Designing a small helical binder for a bacterial PadR regulator

The surface we are covering belongs to a bacterial PadR family transcriptional regulator. It is mostly helical, with a patch of nonpolar side chains bordered by charged ones. Our binder has 91 residues and meets it with its first and third helices. Nothing here has been made or tested at the bench, so every structure and every effect on binding is a prediction.

The target sequence: MADTNILKHLPLTEATYYILLALVAPKHGYAVMQDAEDISQGTIRLAPGTLYGALSTLENNGLISMVGKEGRRKIYQITETGIRVLLGQIQRMEIMLQSAAKNFDLWQERTAEEESHD

The starting binder: SKELAESIMRDIRIVAKLFSLAYRQSKDKDEEDLKEFKRIAKEMQKVARKAAKDGISPEEAKRLEKEENRLLIEAFQVIYKIMQKNAKKKQ

In the starting model, binder Ile14, Leu72, Ile73 and Phe76 lie across the nonpolar patch, which includes target Val24, Ile83 and Leu87. Around it, binder Asp11 and Glu68 form salt bridges with target Arg84, binder Lys17 with target Glu94, and binder Lys66 with target Glu80. Every mutation is in the binder, and each trial is compared with the working design, the best one so far.

Trial 1. We change arginine 10 to lysine, leucine 72 to arginine and isoleucine 73 to tyrosine, and predicted affinity falls sharply. Arg72 still lies against target Ile83 and Leu87, but brings a positive charge close to target Arg84. Tyr73 trades packing on target Ile78 and Ile83 for a hydrogen bond to target Gln77. The binder shifts, and its salt bridges to Arg84 and Glu80 break. Charge and bulk probably suit this patch poorly.

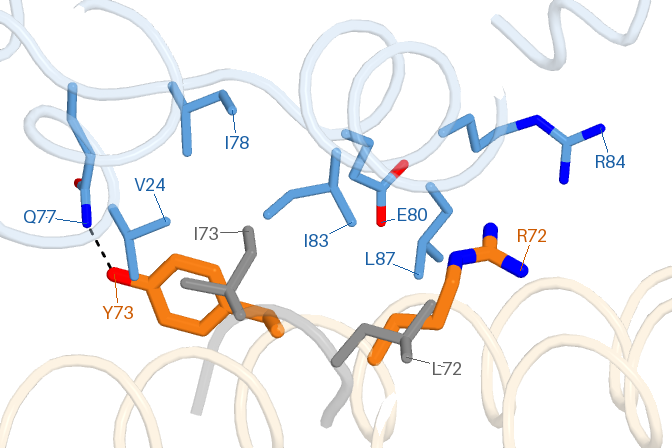
Isoleucine 73 to tyrosine and leucine 72 to arginine near target Ile78, Ile83, Arg84 and Leu87, with old side chains gray, new ones orange and target residues blue. The close-ups each come from a single predicted structure, whose polar contacts are dashed; the text goes by what most predictions agree on, which may be fewer bonds.

Trial 2. With serine 1 to aspartate, alanine 61 to arginine and lysine 66 to arginine, the design ranks about the same. Positions 1 and 61 make no lasting contact before or after. Arg66 only grazes target Glu80, while binder Gln91 gains a hydrogen bond to target Asp38. The lost Lys66 salt bridge seems dispensable, or is offset.

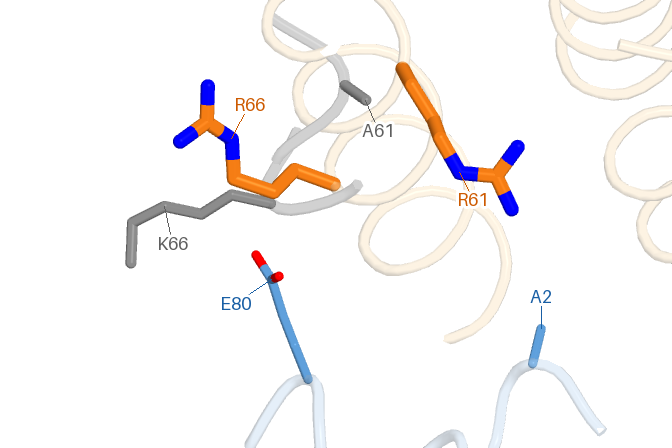
Lysine 66 to arginine and alanine 61 to arginine, with target Ala2 and Glu80.

Trial 3. Serine 7 to phenylalanine, aspartate 11 to asparagine and asparagine 69 to aspartate give a much poorer predicted binder. Phe7 packs against target Met1, where serine bonded to the backbone. Neutral Asn11 loses the salt bridge to target Arg84, as does binder Glu68. Asp69 forms its own bridge to that arginine but sits beside target Glu80, so repulsion may undercut the gain.

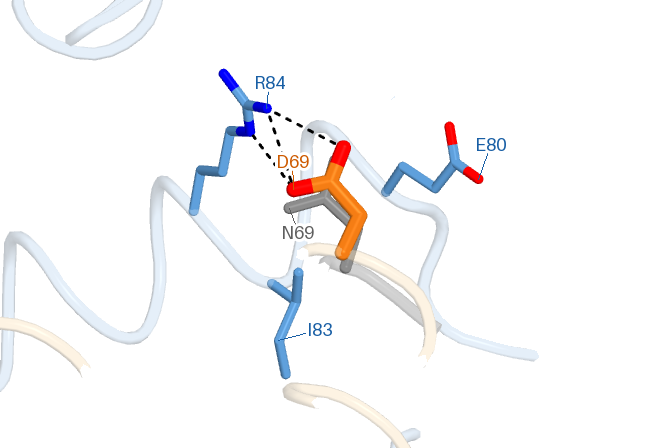
Asparagine 69 to aspartate, with target Glu80, Ile83 and Arg84.

Trial 4. Next come glutamate 3 to aspartate, serine 7 to alanine and aspartate 11 to leucine. The predicted effect is strongly negative. The binder finds no reliable placement, so we cannot read new contacts. Alanine lacks the hydroxyl that bonded to target Met1, and leucine cannot pair with target Arg84, but any blame is conjecture.

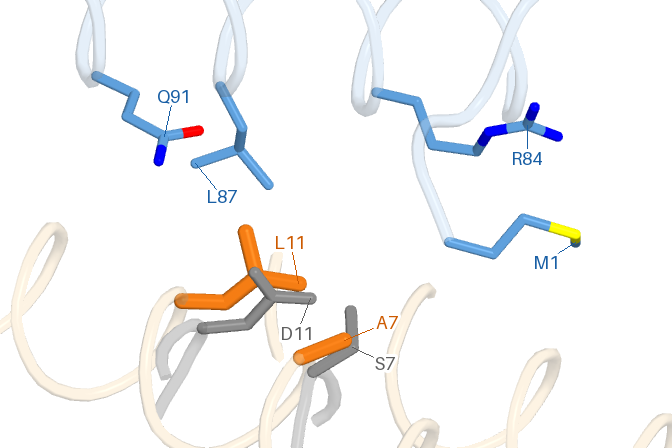
Aspartate 11 to leucine and serine 7 to alanine, with target Met1, Arg84, Leu87 and Gln91.

Trial 5. The combination of aspartate 11 to serine, lysine 17 to glutamate and glutamate 68 to leucine ranks far worse. Both acidic partners of target Arg84 are gone, and Glu17 faces target Glu94 with a like charge where lysine had an opposite one. Some new packing appears elsewhere, apparently too little to compensate.

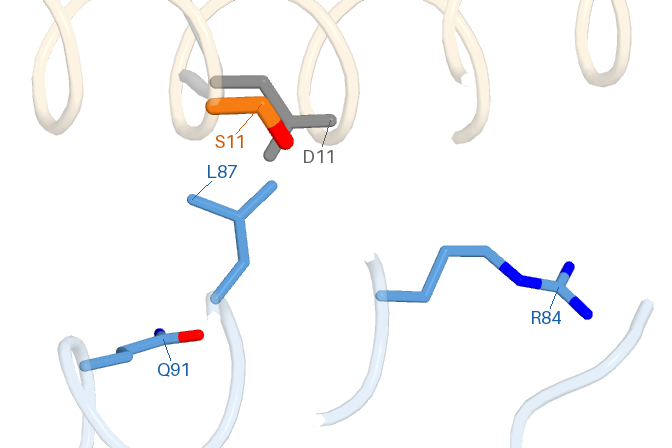
Aspartate 11 to serine, with target Arg84, Leu87 and Gln91.

Trial 6. Now we take serine 20 to asparagine, tyrosine 80 to valine and lysine 90 to arginine, and predicted affinity rises. Val80, on the third helix, gives up tyrosine's hydrogen bond to target Asp35 but keeps the packing on target Leu21, Val24 and Ile39. Asn20 makes no steady contact, Arg90 brushes target Gln41, and binder Arg70 gains a salt bridge to target Glu80. A compact nonpolar residue may fit more easily, though valine is not tested alone. All three mutations enter the working design.

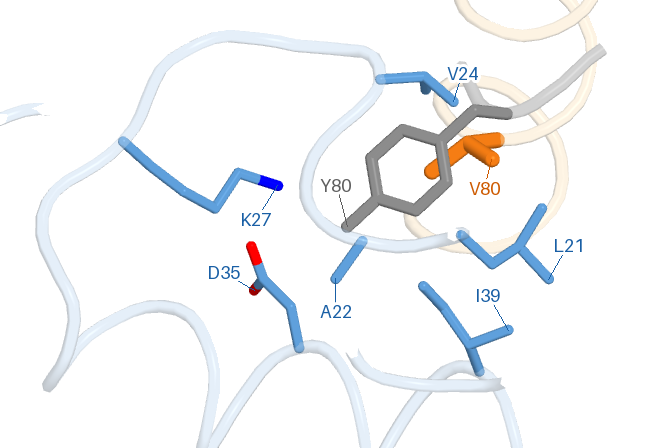
Tyrosine 80 to valine, with target Leu21, Val24, Asp35 and Ile39.

Trial 7. Lysine 17 to arginine, glutamine 45 to arginine and glutamate 65 to serine leave predicted affinity essentially unchanged. Arg17 preserves the salt bridge to target Glu94, suggesting that either positive side chain serves. Positions 45 and 65 have little or no contact to lose. The bridge from binder Arg70 disappears without evident cost.

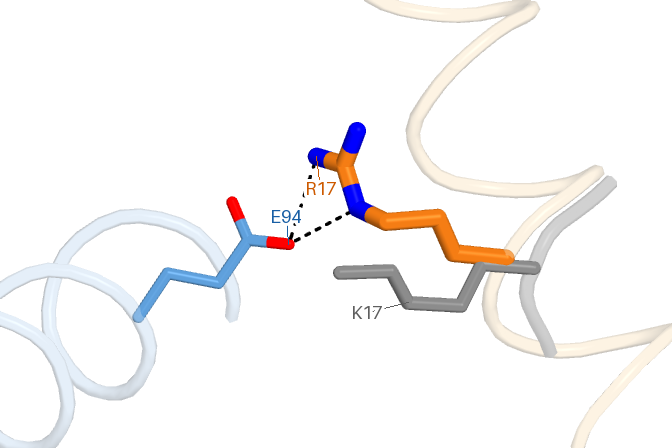
Lysine 17 to arginine, with target Glu94.

Trial 8. For arginine 10 to lysine, glutamate 65 to histidine and valine 80 to leucine, the predicted effect is neutral. Leu80 exchanges target Leu21 for Ala22 while holding on to Val24 and Ile39, so this site seems to accept a somewhat larger aliphatic group. His65 settles against target Arg84, and Lys10 only skims target Gln91.

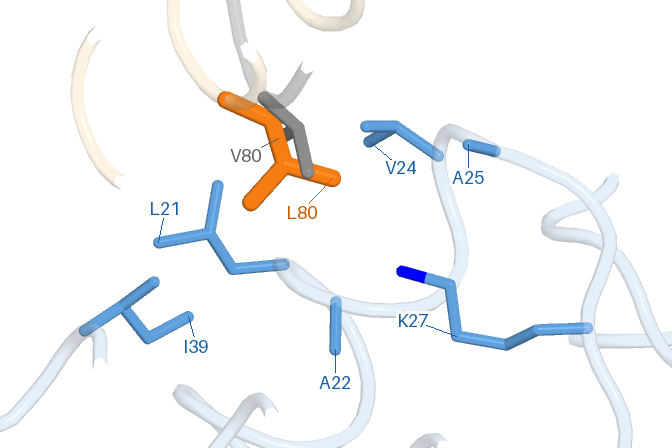
Valine 80 to leucine, with target Leu21, Ala22, Val24 and Ile39.

Trial 9. We try leucine 4 to valine, serine 7 to glycine and glutamate 65 to leucine, and the ranking hardly moves. In the working design, Leu4 has no steady contact, while Ser7 and Glu65 only graze the target near Met1. None of the replacements engages it, so little appears to be at stake on this edge.

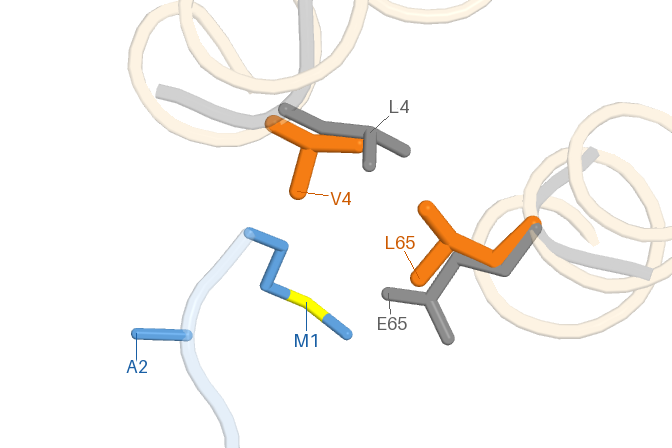
Glutamate 65 to leucine and leucine 4 to valine, with target Met1 and Ala2.

Trial 10. After glutamate 32 to aspartate, aspartate 54 to proline and valine 80 to glycine, predicted affinity falls steeply. Positions 32 and 54 are off the interface. Glycine has no side chain to pack against target Leu21, Val24 and Ile39, and the binder moves. The lost packing is a plausible cause, although glycine in a helix or proline in the loop could also disturb the fold.

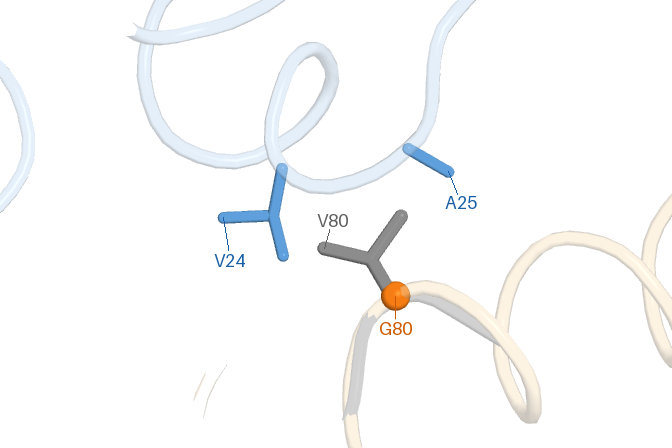
Valine 80 to glycine, with target Val24 and Ala25 and the old binder laid onto the new pose.

Trial 11. Arginine 10 to glutamine, arginine 70 to valine and leucine 72 to isoleucine yield an equally good predicted binder. Ile72 keeps the contact with target Leu87 and adds Ile83, as befits another nonpolar residue, though binder Asp11 and Ile14 slip off Leu87. Val70 cannot form a salt bridge with target Glu80, another hint that this pairing matters little.

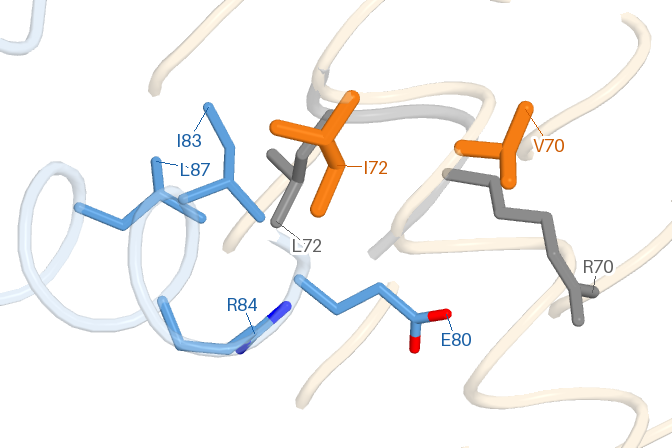
Leucine 72 to isoleucine and arginine 70 to valine, with target Glu80, Ile83 and Leu87.

Trial 12. Here we make lysine 66 to arginine, phenylalanine 76 to leucine and glutamine 77 to valine. The design ranks much worse. Phe76 reaches across target Leu21, Val24, Ile83, Leu86, Leu87 and Ile90, whereas leucine retains only Val24. Val77 loses glutamine's hydrogen bond to the Val24 backbone. Since Arg66 is tolerated in trial 2, suspicion falls on the other two mutations, which we cannot separate.

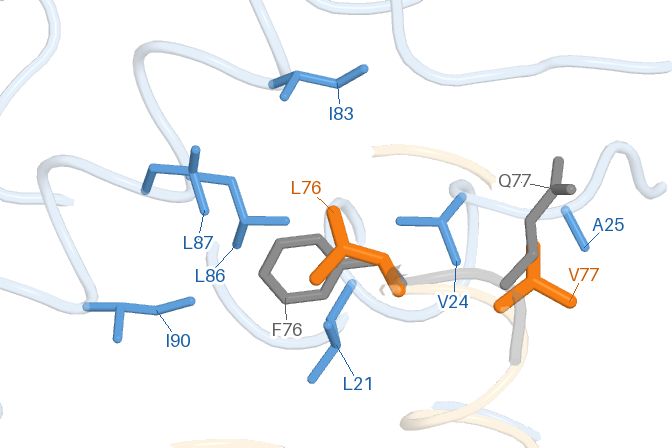
Phenylalanine 76 to leucine and glutamine 77 to valine, with target Leu21, Val24, Ile83, Leu87 and Ile90.

Trial 13. The predicted effect of serine 7 to isoleucine, isoleucine 14 to asparagine and alanine 87 to asparagine is negative. On the first helix, polar Asn14 abandons isoleucine's packing against target Leu87 and Gln91. Ile7 gains contact with target Met1, and Asn87 bonds to the backbone of target Asp38, but the loss at position 14 probably outweighs them.

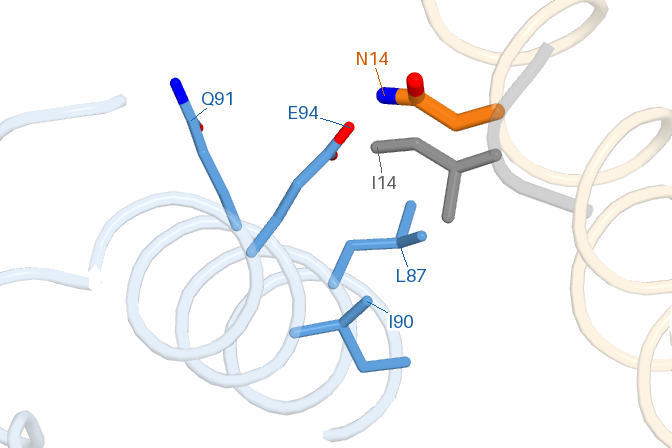
Isoleucine 14 to asparagine, with target Leu87, Ile90, Gln91 and Glu94.

Trial 14. When we change aspartate 11 to isoleucine, lysine 66 to proline and glutamate 68 to arginine, predicted affinity falls a long way. Ile11 still touches target Leu87, but target Arg84 loses its acidic partners and now faces the positive Arg68. Pro66 gives up the bridge to target Glu80 and may also strain the third helix.

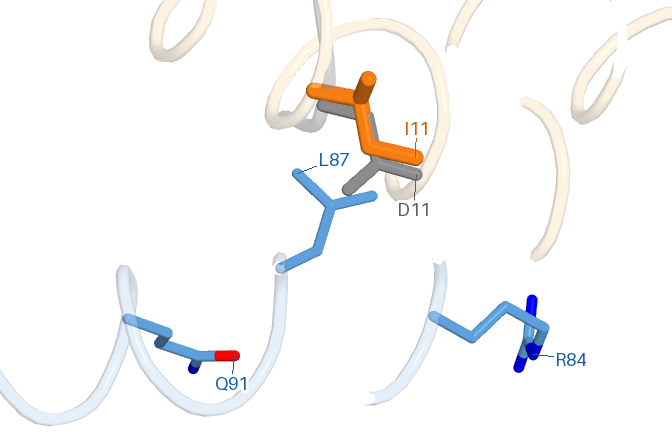
Aspartate 11 to isoleucine, with target Arg84, Leu87 and Gln91.

Trial 15. Serine 7 to arginine, valine 80 to asparagine and glutamine 84 to alanine make a poorer predicted binder. Arg7 puts a like charge beside target Arg84. Asn80 bonds to the backbone of target Leu21 but no longer packs on Leu21 or Ile39. Ala84 loses glutamine's hydrogen bond to target Asp35 and offers nothing in its place. Each could contribute.

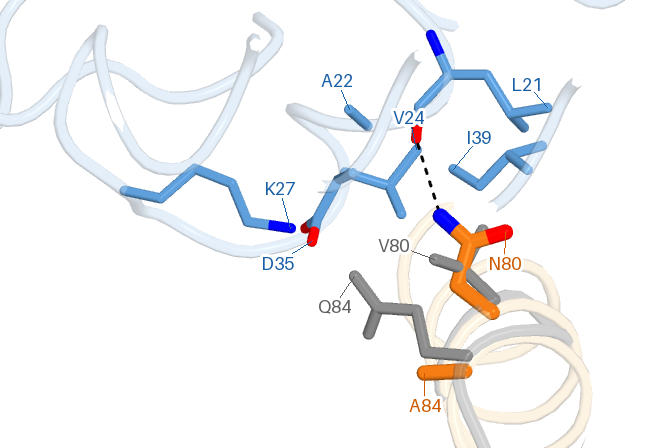
Valine 80 to asparagine and glutamine 84 to alanine, with target Leu21, Val24, Asp35 and Ile39.

Trial 16. With glutamate 65 to threonine, lysine 66 to glutamate and leucine 72 to proline, the design ranks worse. Glu66 cannot keep the salt bridge to target Glu80. Pro72 still touches target Leu87, but proline lacks the backbone hydrogen that a helix needs. Distortion might explain why binder Asp11 loses contact with Leu87, and binder Asn69 with target Arg84.

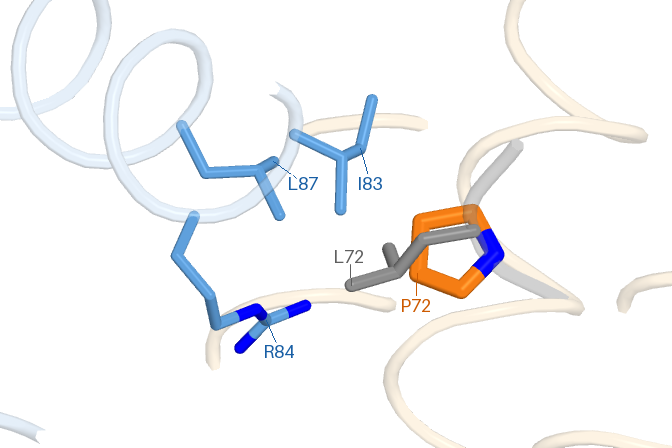
Leucine 72 to proline, with target Ile83, Arg84 and Leu87.

Trial 17. We change asparagine 69 to alanine, phenylalanine 76 to methionine and glutamine 84 to isoleucine, and the predicted effect is positive. Ala69 keeps only its contact with target Glu80. Met76 covers less than phenylalanine but, unlike leucine, holds target Ile83 as well as Val24. Ile84 replaces a hydrogen bond with packing on target Asp35 and Ile39. Binder Lys88 gains a salt bridge to target Asp38, while Asp11 and Lys66 lose theirs. The new contacts along the third helix may drive the gain, but no single mutation can claim it. All three join the working design.

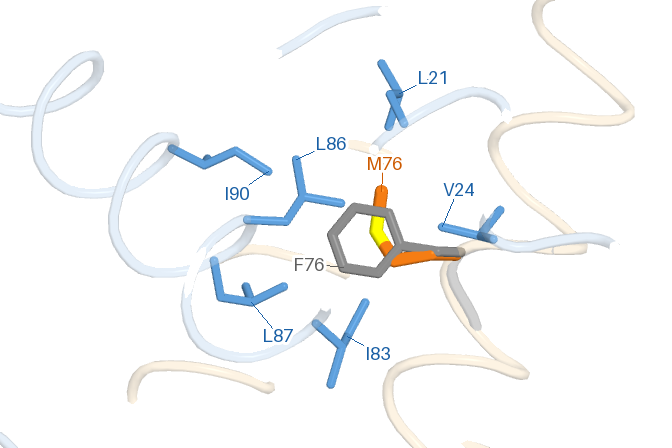
Phenylalanine 76 to methionine, with target Leu21, Val24, Ile83, Leu87 and Ile90.

The best design overall carries the mutations of trials 6 and 17. It ranks far better than the start, and its interface is predicted with confidence.

Its sequence: SKELAESIMRDIRIVAKLFNLAYRQSKDKDEEDLKEFKRIAKEMQKVARKAAKDGISPEEAKRLEKEEARLLIEAMQVIVKIMIKNAKKRQ

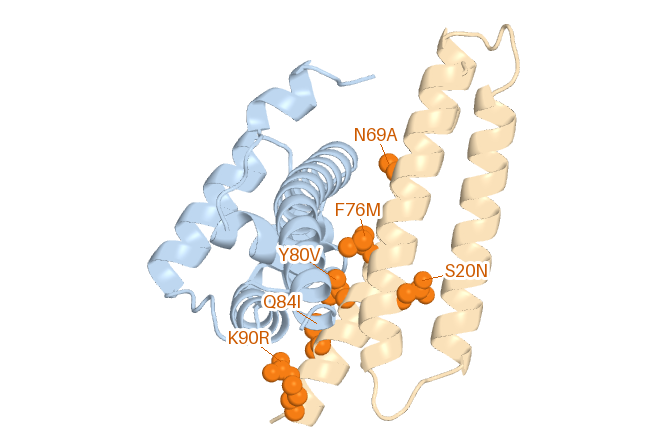
The whole final complex, with the target pale blue, the binder pale orange and side chains that differ from the start as orange spheres.

So what does this target want? The predictions favor nonpolar side chains along its hydrophobic patch: binder Ile14 and leucine or isoleucine at 72 against target Leu87, Ile73 against target Ile78 and Ile83, and a residue at 76 that spans target Val24 and Ile83, as methionine does. Farther along, they favor valine or leucine at 80 and isoleucine at 84, near target Val24 and Ile39. Binder Gln77 keeps its hydrogen bond to the Val24 backbone.

At the rim, they favor complementary charges: binder Glu68 for target Arg84, lysine or arginine at 17 for target Glu94, and Lys88 for target Asp38. Every trial replacing binder Asp11 ranks far worse, so it is prudent to keep, although the final design does without its salt bridge. Pairing with target Glu80 looks optional.

The predictions argue against added positive charge near target Arg84, a negative charge facing target Glu94, polar residues at binder positions 14 and 80, and proline or glycine within the binding stretch of the third helix. Because the mutations come in groups, these preferences remain inferences.